# Substitutions in a minibinder against a DUF98 protein

The target is a DUF98 domain-containing protein from Aquificota: MGIFIEDLLNFGNLIDAELEIRLTGEELGKAYPDLNFDIRDGILRILTRKKVLFMSKSQEIRLSDADCTVRKDRETSRQWAFFKMLSRDGLEQVQKLEGFSREGEYLGIDVMKAVVLTDTYEKIPRQFRDKLLISRCKIGRDYLSVFFRFEK

The starting binder has 90 residues: SERRREVRREFRRLIRALRELRRRIRELIAAGATTEDTLIKIYFQAFSVVPRFLWDSRDSGALSEADIERLWSELEKIAQVILDFQEENQ

In silico complex, binder last:
């Protein structure tokens, strides 16, 4: 939960406020068009297709936000969110895609690829964008919340 | 409906709060009592409220596109005050 309206004018409580940008499965799919995403009741599902003779077989990776960590790559400035895998059907294919990385039981996703496509992100002045760092992610009922802090 | 009236009340409160925030930011600048980083953090706090309000109100029917643009416009005015401050301190 973020800052309420009544808190906007209380400058004495300027602490590590977080900007929340919410991503639907459809918005994630716009960033990663070879995948389908379904977000339901705290689980993020990544659905893929595998071709077997002229047919497609569905595969599914299920992700939770348990012990979710975030990381910025200093060399590329890419920002990663790592989600614990509850199922791995399709992992071999997905972990090789740009924007994905595997670290043990966790699948890293470049969620910024979807964030930058949102109307909300577009409203942020360009001059302020470089200072936004992902602080955490949370899988909600039907959206993925990406939280940002301002670093300086 | 009650929900629509409540959303309308919160919308009016939010517009007023954003305008007052802009005024207070100008006062901080005029007093020399602030920094660029502090102002950007204040902006961030204000920015975070608007998309959350719009998300929570999206199926109420209480807000027109013009109302939504008015909220974004108030945020843009705050951002412009900060951008002008940055330019004058180059």
């Amino acid at each position: 939960m973020g800052i309420f309206i009544e808190d906007l004018l209380n400058f004495g409580n300027l602490i590590d406020a977080e900007l929340e940008i919410r991503l639907t499965g459809e918005e994630l799919g716009k960033a990663y068009p070879d995948l389908n995403f379904d977000i339901r009741d705290g689980i993020l599902r990544i659905l893929t297709r595998k071709k077997v003779l002229f047919m497609s077989k569905s595969q599914e990776i299920r992700l939770s936000d348990a012990d979710c960590t975030v990381r910025k790559d200093r060399e590329t400035s890419r920002q990663w969110a790592f989600f614990k895998m509850l199922s791995r059907d399709g992992l071999e294919q997905v972990q090789k895609l740009e924007g994905f990385s595997r670290e043990g039981e966790y699948l890293g996703i470049d969620v910024m690829k979807a964030v930058v496509l949102t109307d909300t992100y577009e409203k942020i002045p360009r001059q302020f964008r470089d200072k936004l760092l992902i602080s955490r992610c949370k899988i909600g009922r039907d959206y993925l919340s990406v939280f940002f802090r301002f670093e300086k | 409906s009650e929900r629509r009236r409540e959303v309308r009340r919160e919308f009016r409160r939010l517009i007023r709060a954003l305008r007052e925030l802009r005024r207070r930011i100008r006062e901080l600048i005029a007093a020399g009592a602030t920094t660029e980083d502090t102002l950007i953090k204040i902006y961030f706090q204000a920015f975070s409220v608007v998309p959350r309000f719009l998300w929570d109100s999206r199926d109420s029917g209480a807000l027109s596109e013009a109302d939504i643009e008015r909220l974004w416009s108030e945020l843009e005015k705050i951002a412009q005050v900060i951008l002008d401050f940055q330019e004058e301190n180059q």

Binder helix 2 lies across target strand residues L19, L132 and F150. Helix 1 meets the target's N-terminal region, and helix 3 meets target K123, Q127 and F128.

All structures and effects come from computer predictions, and none is measured. Each mutant carries substitutions in the binder and is compared with the template, the best design up to that point.

## The central helix and its flanks

The first mutant, Q45V/W55H/W72F, is computed to be strongly unfavorable. On helix 2, V45 adds target L8 to the glutamine's partners, while H55 loses target Y143 and only grazes R22. On helix 3, F72 still meets target K123. These contacts do not single out a cause.

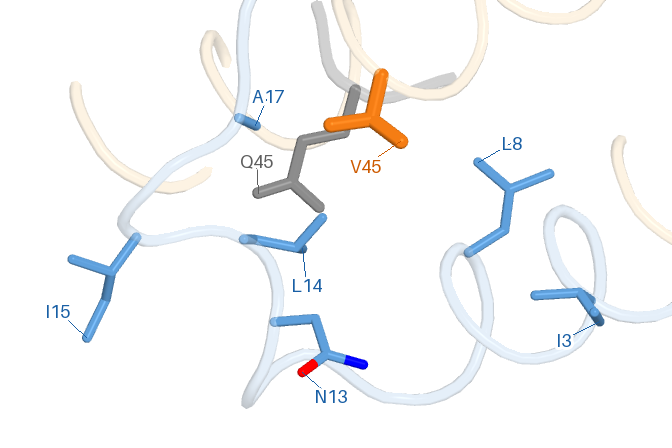
Q45V near target L8, L14 and A17, with the old side chain gray, the new one orange and target residues blue. Only one of the repeated predictions is pictured each time, with dashes for its possible hydrogen bonds; the description keeps to bonds found in a majority of the models.

R13E/Y43S/F44Y is strongly disfavored by the calculation, which cannot place the binder reliably. In the template, R13 pairs with target E6, Y43 covers P125 and F128, and F44 rests against L19, L132 and F150. Charge reversal, a lost ring and a hydroxyl among hydrophobic residues could each contribute.

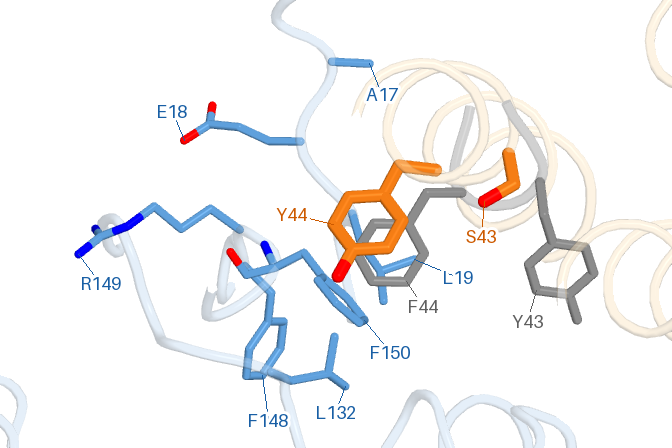
F44Y and Y43S, with target L19, L132 and F150.

Y43W/W55H is computed to be neutral. The larger ring at 43 reaches target I124 as well as P125 and F128, while H55 again gives up target Y143. A gain and a loss may cancel, or both may be small.

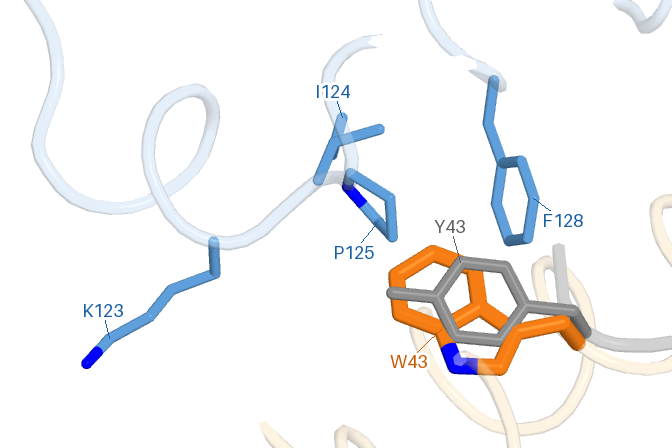
Y43W beside target I124, P125 and F128.

The calculation is indifferent to R13K/E69D/L83I. K13 preserves the salt bridge to target E6, and I83 keeps target Q127 and F128. The shorter D69 loses the bridge to target K123, which therefore appears dispensable.

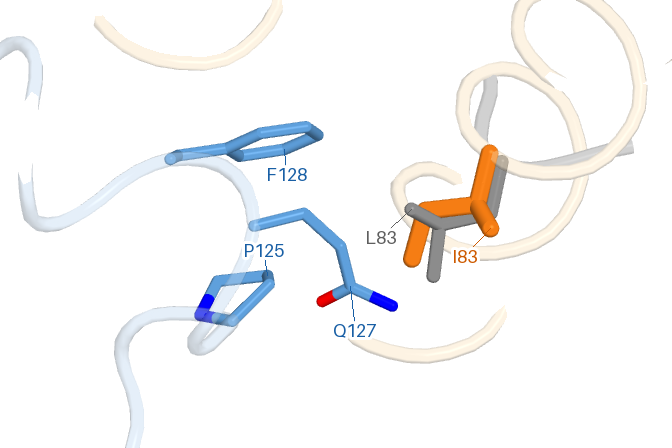
L83I beside target Q127 and F128.

Y43W/I82V/L83I is computed to be favorable and becomes the template. W43 again adds target I124, V82 retains F128, and I83 keeps Q127 but releases F128. Binder F44 gains target A17, E18 and R149. Smaller or reshaped neighbors may help the indole settle, although no substitution is isolated.

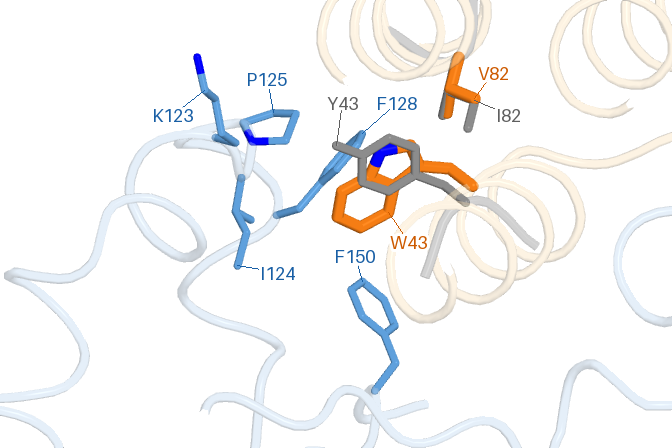
Y43W and I82V near target I124, P125 and F128.

## The rim and the F128 patch

P51Y/Q86W leaves the computed result about the same. Where proline met target T120, Y51 also reaches E20, I21 and R22, hydrogen bonding to the R22 backbone. W86 turns a glancing approach to target Q127 and F128 into packing. Binder F44, F47 and S48 lose some contact, possibly offsetting these additions.

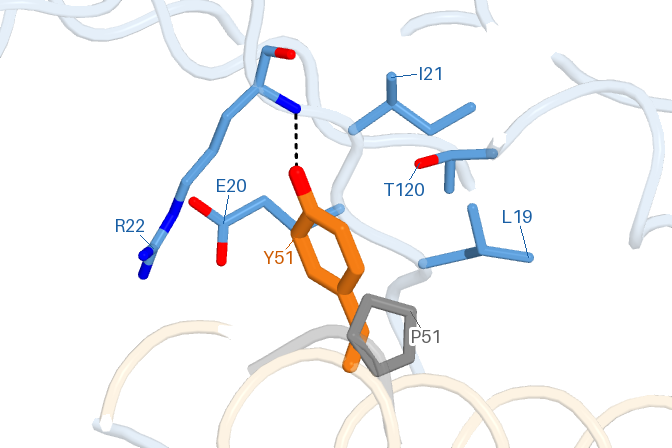
P51Y beside target E20, I21, R22 and T120.

On helix 1, E10D/L14F is also computed to be neutral. D10 loses target M1, while F14 adds target L8 to I5. Binder V49 loses L8, so that contact may simply change hands.

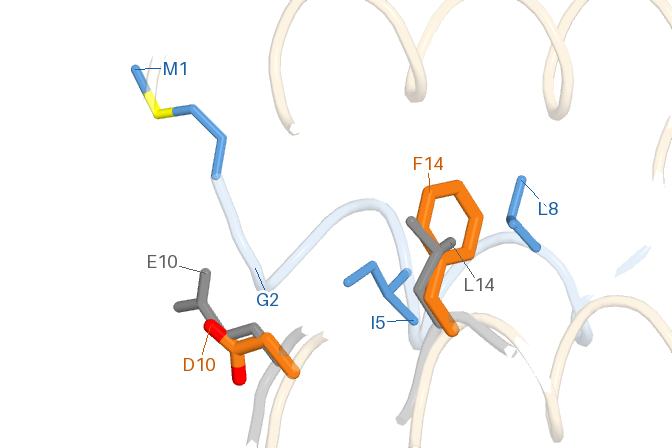
L14F and E10D near target M1, I5 and L8.

The calculation disfavors P51S/W55D. Serine retains little of proline's contact with target T120. D55 forms a salt bridge with target R22 but loses Y143, and binder F44 loses its recently gained contacts. An exposed charge pair may not repay the lost nonpolar packing.

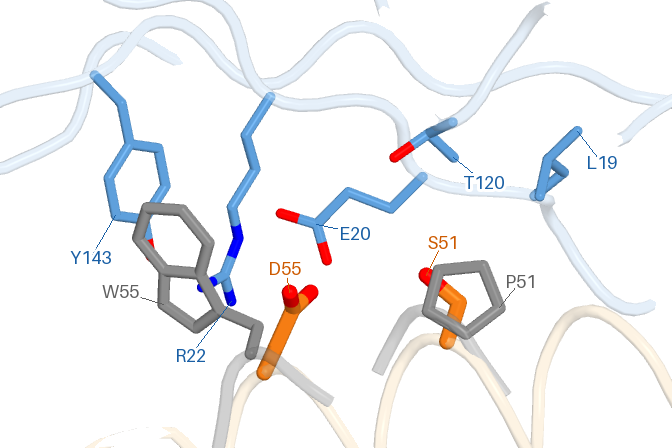
W55D and P51S near target R22, T120 and Y143.

The double reversion W43Y/I83L is computed to be unfavorable. Y43 keeps target F128 but loses I124 and P125, while L83 gains P125 and F128. Of the earlier trio only V82 remains, so it seems insufficient alone.

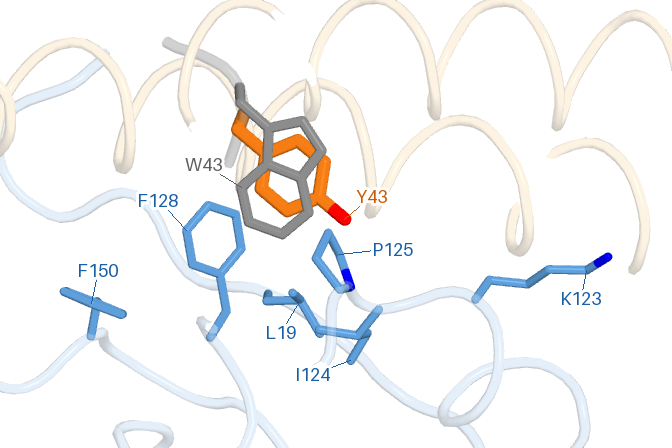
W43Y beside target I124, P125 and F128.

## The region around target L19

F47S/R52K is strongly disfavored by the calculation. F47 spans target L19, T120, K123 and I124, whereas serine only brushes L19. K52, like arginine, leaves a positive charge near target R22, making the missing ring the likelier cause.

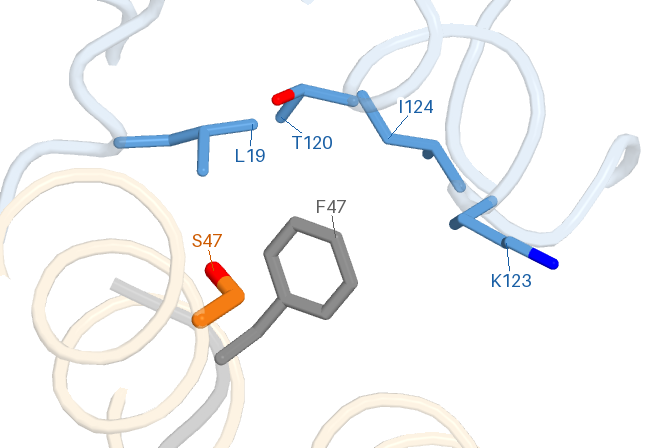
F47S among target L19, T120, K123 and I124.

For K41E/F44V/F47Y, the computed effect is very unfavorable. E41 gains a salt bridge to target K152, and Y47 hydrogen bonds to the T120 backbone but loses K123. V44 no longer reaches target E18, L132 or R149. The polar gains probably cannot replace a ring filling this hydrophobic surface.

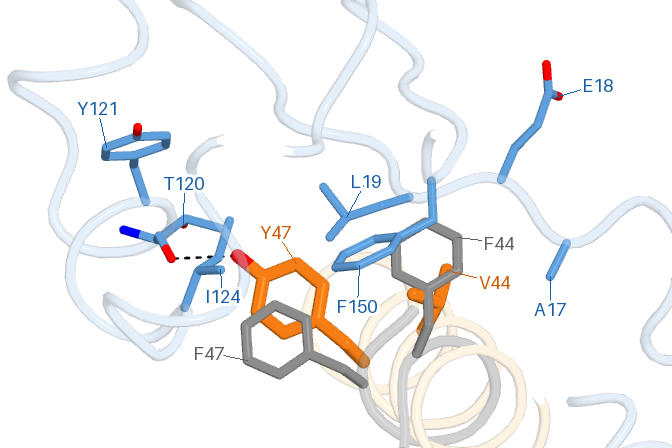
F44V and F47Y near target L19, T120 and F150.

E10R/I83L makes no appreciable computed difference. Position 10 touches target M1 with either charge, and L83 adds target F128 to Q127. This tolerance of leucine points to position 43 as the likelier source of the double reversion's penalty.

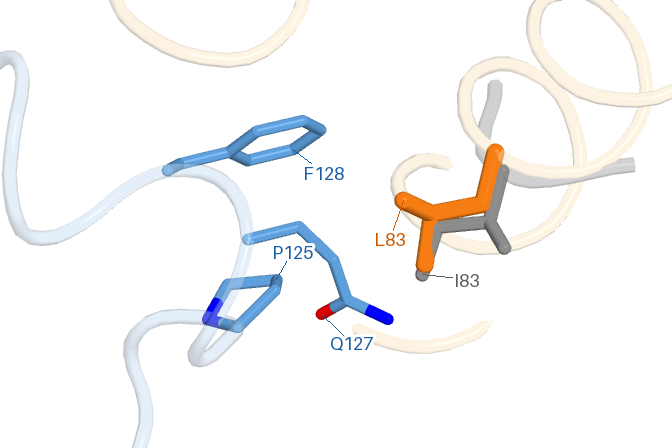
I83L beside target Q127 and F128.

L14I/F44Y is computed to be strongly unfavorable. I14 loses target I5. Y44 keeps L19, L132 and F150, leaves A17 and E18, and hydrogen bonds to the backbone of target L19, F148 and R149. Those bonds may not repay the cost of burying a hydroxyl, though I14 could share responsibility.

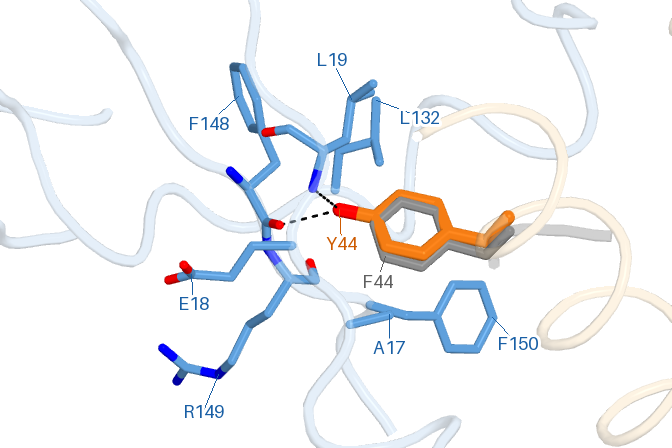
F44Y among target L19, L132, F148, R149 and F150.

## The target's N-terminal region and the periphery

L18D/Q45V is favored by the calculation and becomes the template. Binder L18 only skimmed target L8, and D18 makes no lasting contact. Q45 met target L14 and A17 and hydrogen bonded to the D7 backbone, whereas V45 sits against L8 and I15. Valine plausibly suits these nonpolar partners, but it also occurs in the disfavored first mutant, so its effect may depend on the accompanying substitutions.

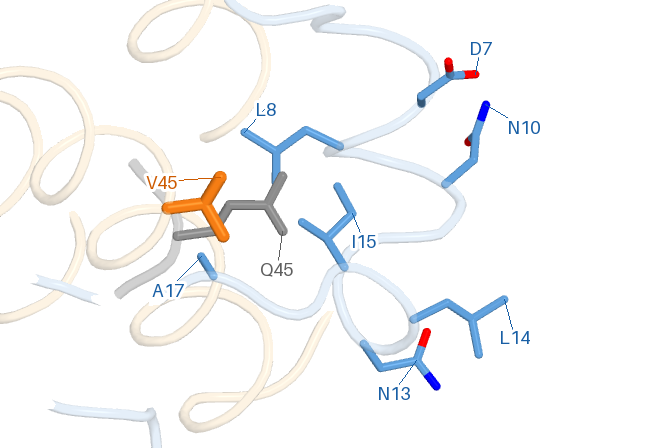
Q45V near target D7, L8, L14 and I15.

The computed effect of R4Q/V49I/Q86M is negligible. Position 4 stays clear of the target, I49 loses target I3, and M86 strengthens a marginal contact with F128. As with W86, extra packing at this edge brings no evident net benefit.

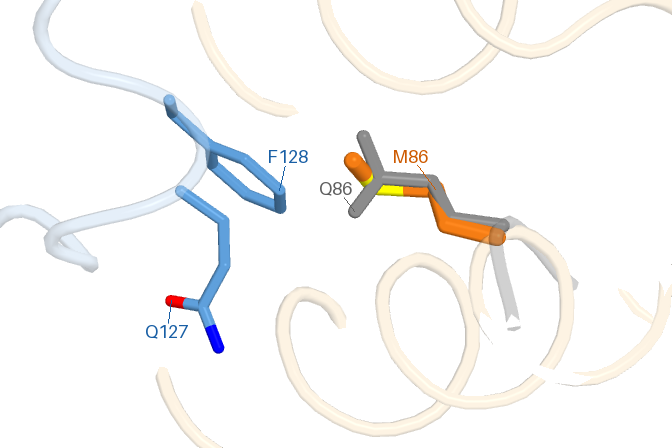
Q86M beside target Q127 and F128.

The calculation strongly disfavors L21Y/F44L/F47I. On helix 1, Y21 exchanges target L8 for F11. L44 loses target E18, L132 and R149, while I47 keeps just a faint contact with L19. Both helix 2 replacements are hydrophobic, suggesting that ring size and shape matter too.

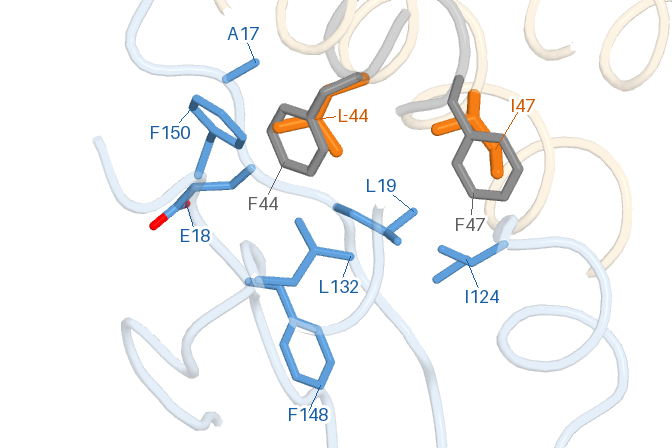
F44L and F47I near target L19, I124, L132 and F150.

L28Q/I40L/W55N is computed to be neutral. Q28 draws closer to target L9, and L40 keeps isoleucine's partners, target F128, K131 and F150. N55 retains target R22 without Y143, suggesting that tryptophan is not essential there.

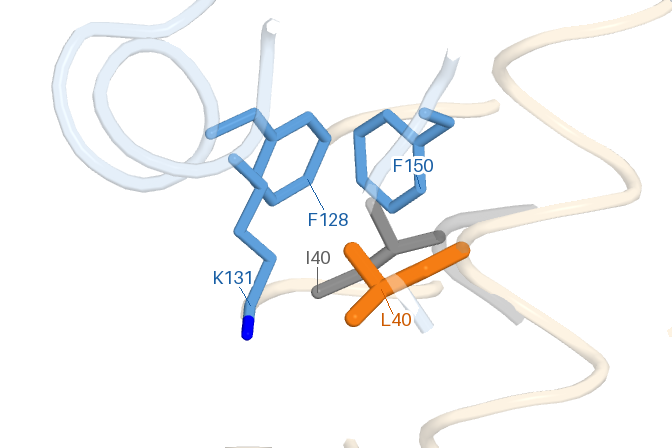
I40L beside target F128, K131 and F150.

## The interface as a whole

The best design carries L18D, Y43W, Q45V, I82V and L83I. It is strongly favored over the start by the calculation, and its interface is predicted with confidence.

Its sequence is: SERRREVRREFRRLIRADRELRRRIRELIAAGATTEDTLIKIWFVAFSVVPRFLWDSRDSGALSEADIERLWSELEKIAQVVIDFQEENQ

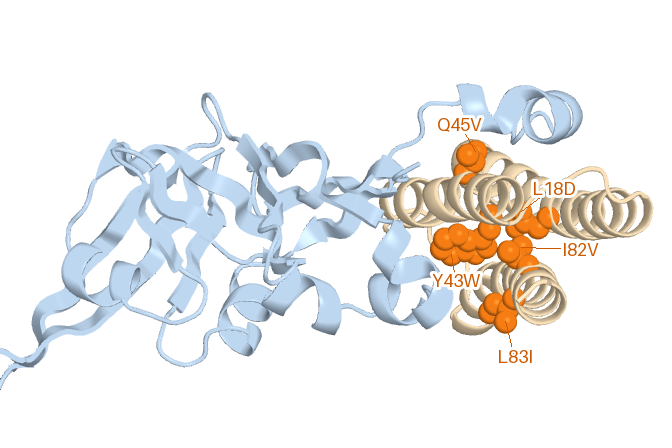
The final complex, with the target pale blue, the binder pale orange and side chains that differ from the start as orange spheres.

The predictions favor a hydrophobic face on helix 2, centered on F44 against target L19, L132 and F150, and F47 against target L19, T120, K123 and I124. Every mutant altering either phenylalanine is strongly disfavored, although each carries other substitutions. Smaller side chains and tyrosine are both best avoided at these positions.

Around this core, the predictions favor tryptophan at 43 over target I124, P125 and F128, and valine at 45 against target L8 and I15, the latter together with D18. Aliphatic residues at 40, 82 and 83 surround target F128, with leucine or isoleucine tolerated at 40 and 83. Positions 10, 55, 69 and 86 appear more permissive, though S51 with D55 is disfavored. New hydrogen bonds and salt bridges do not rescue the mutants that disturb the core, so the predictions favor preserving its nonpolar fit first.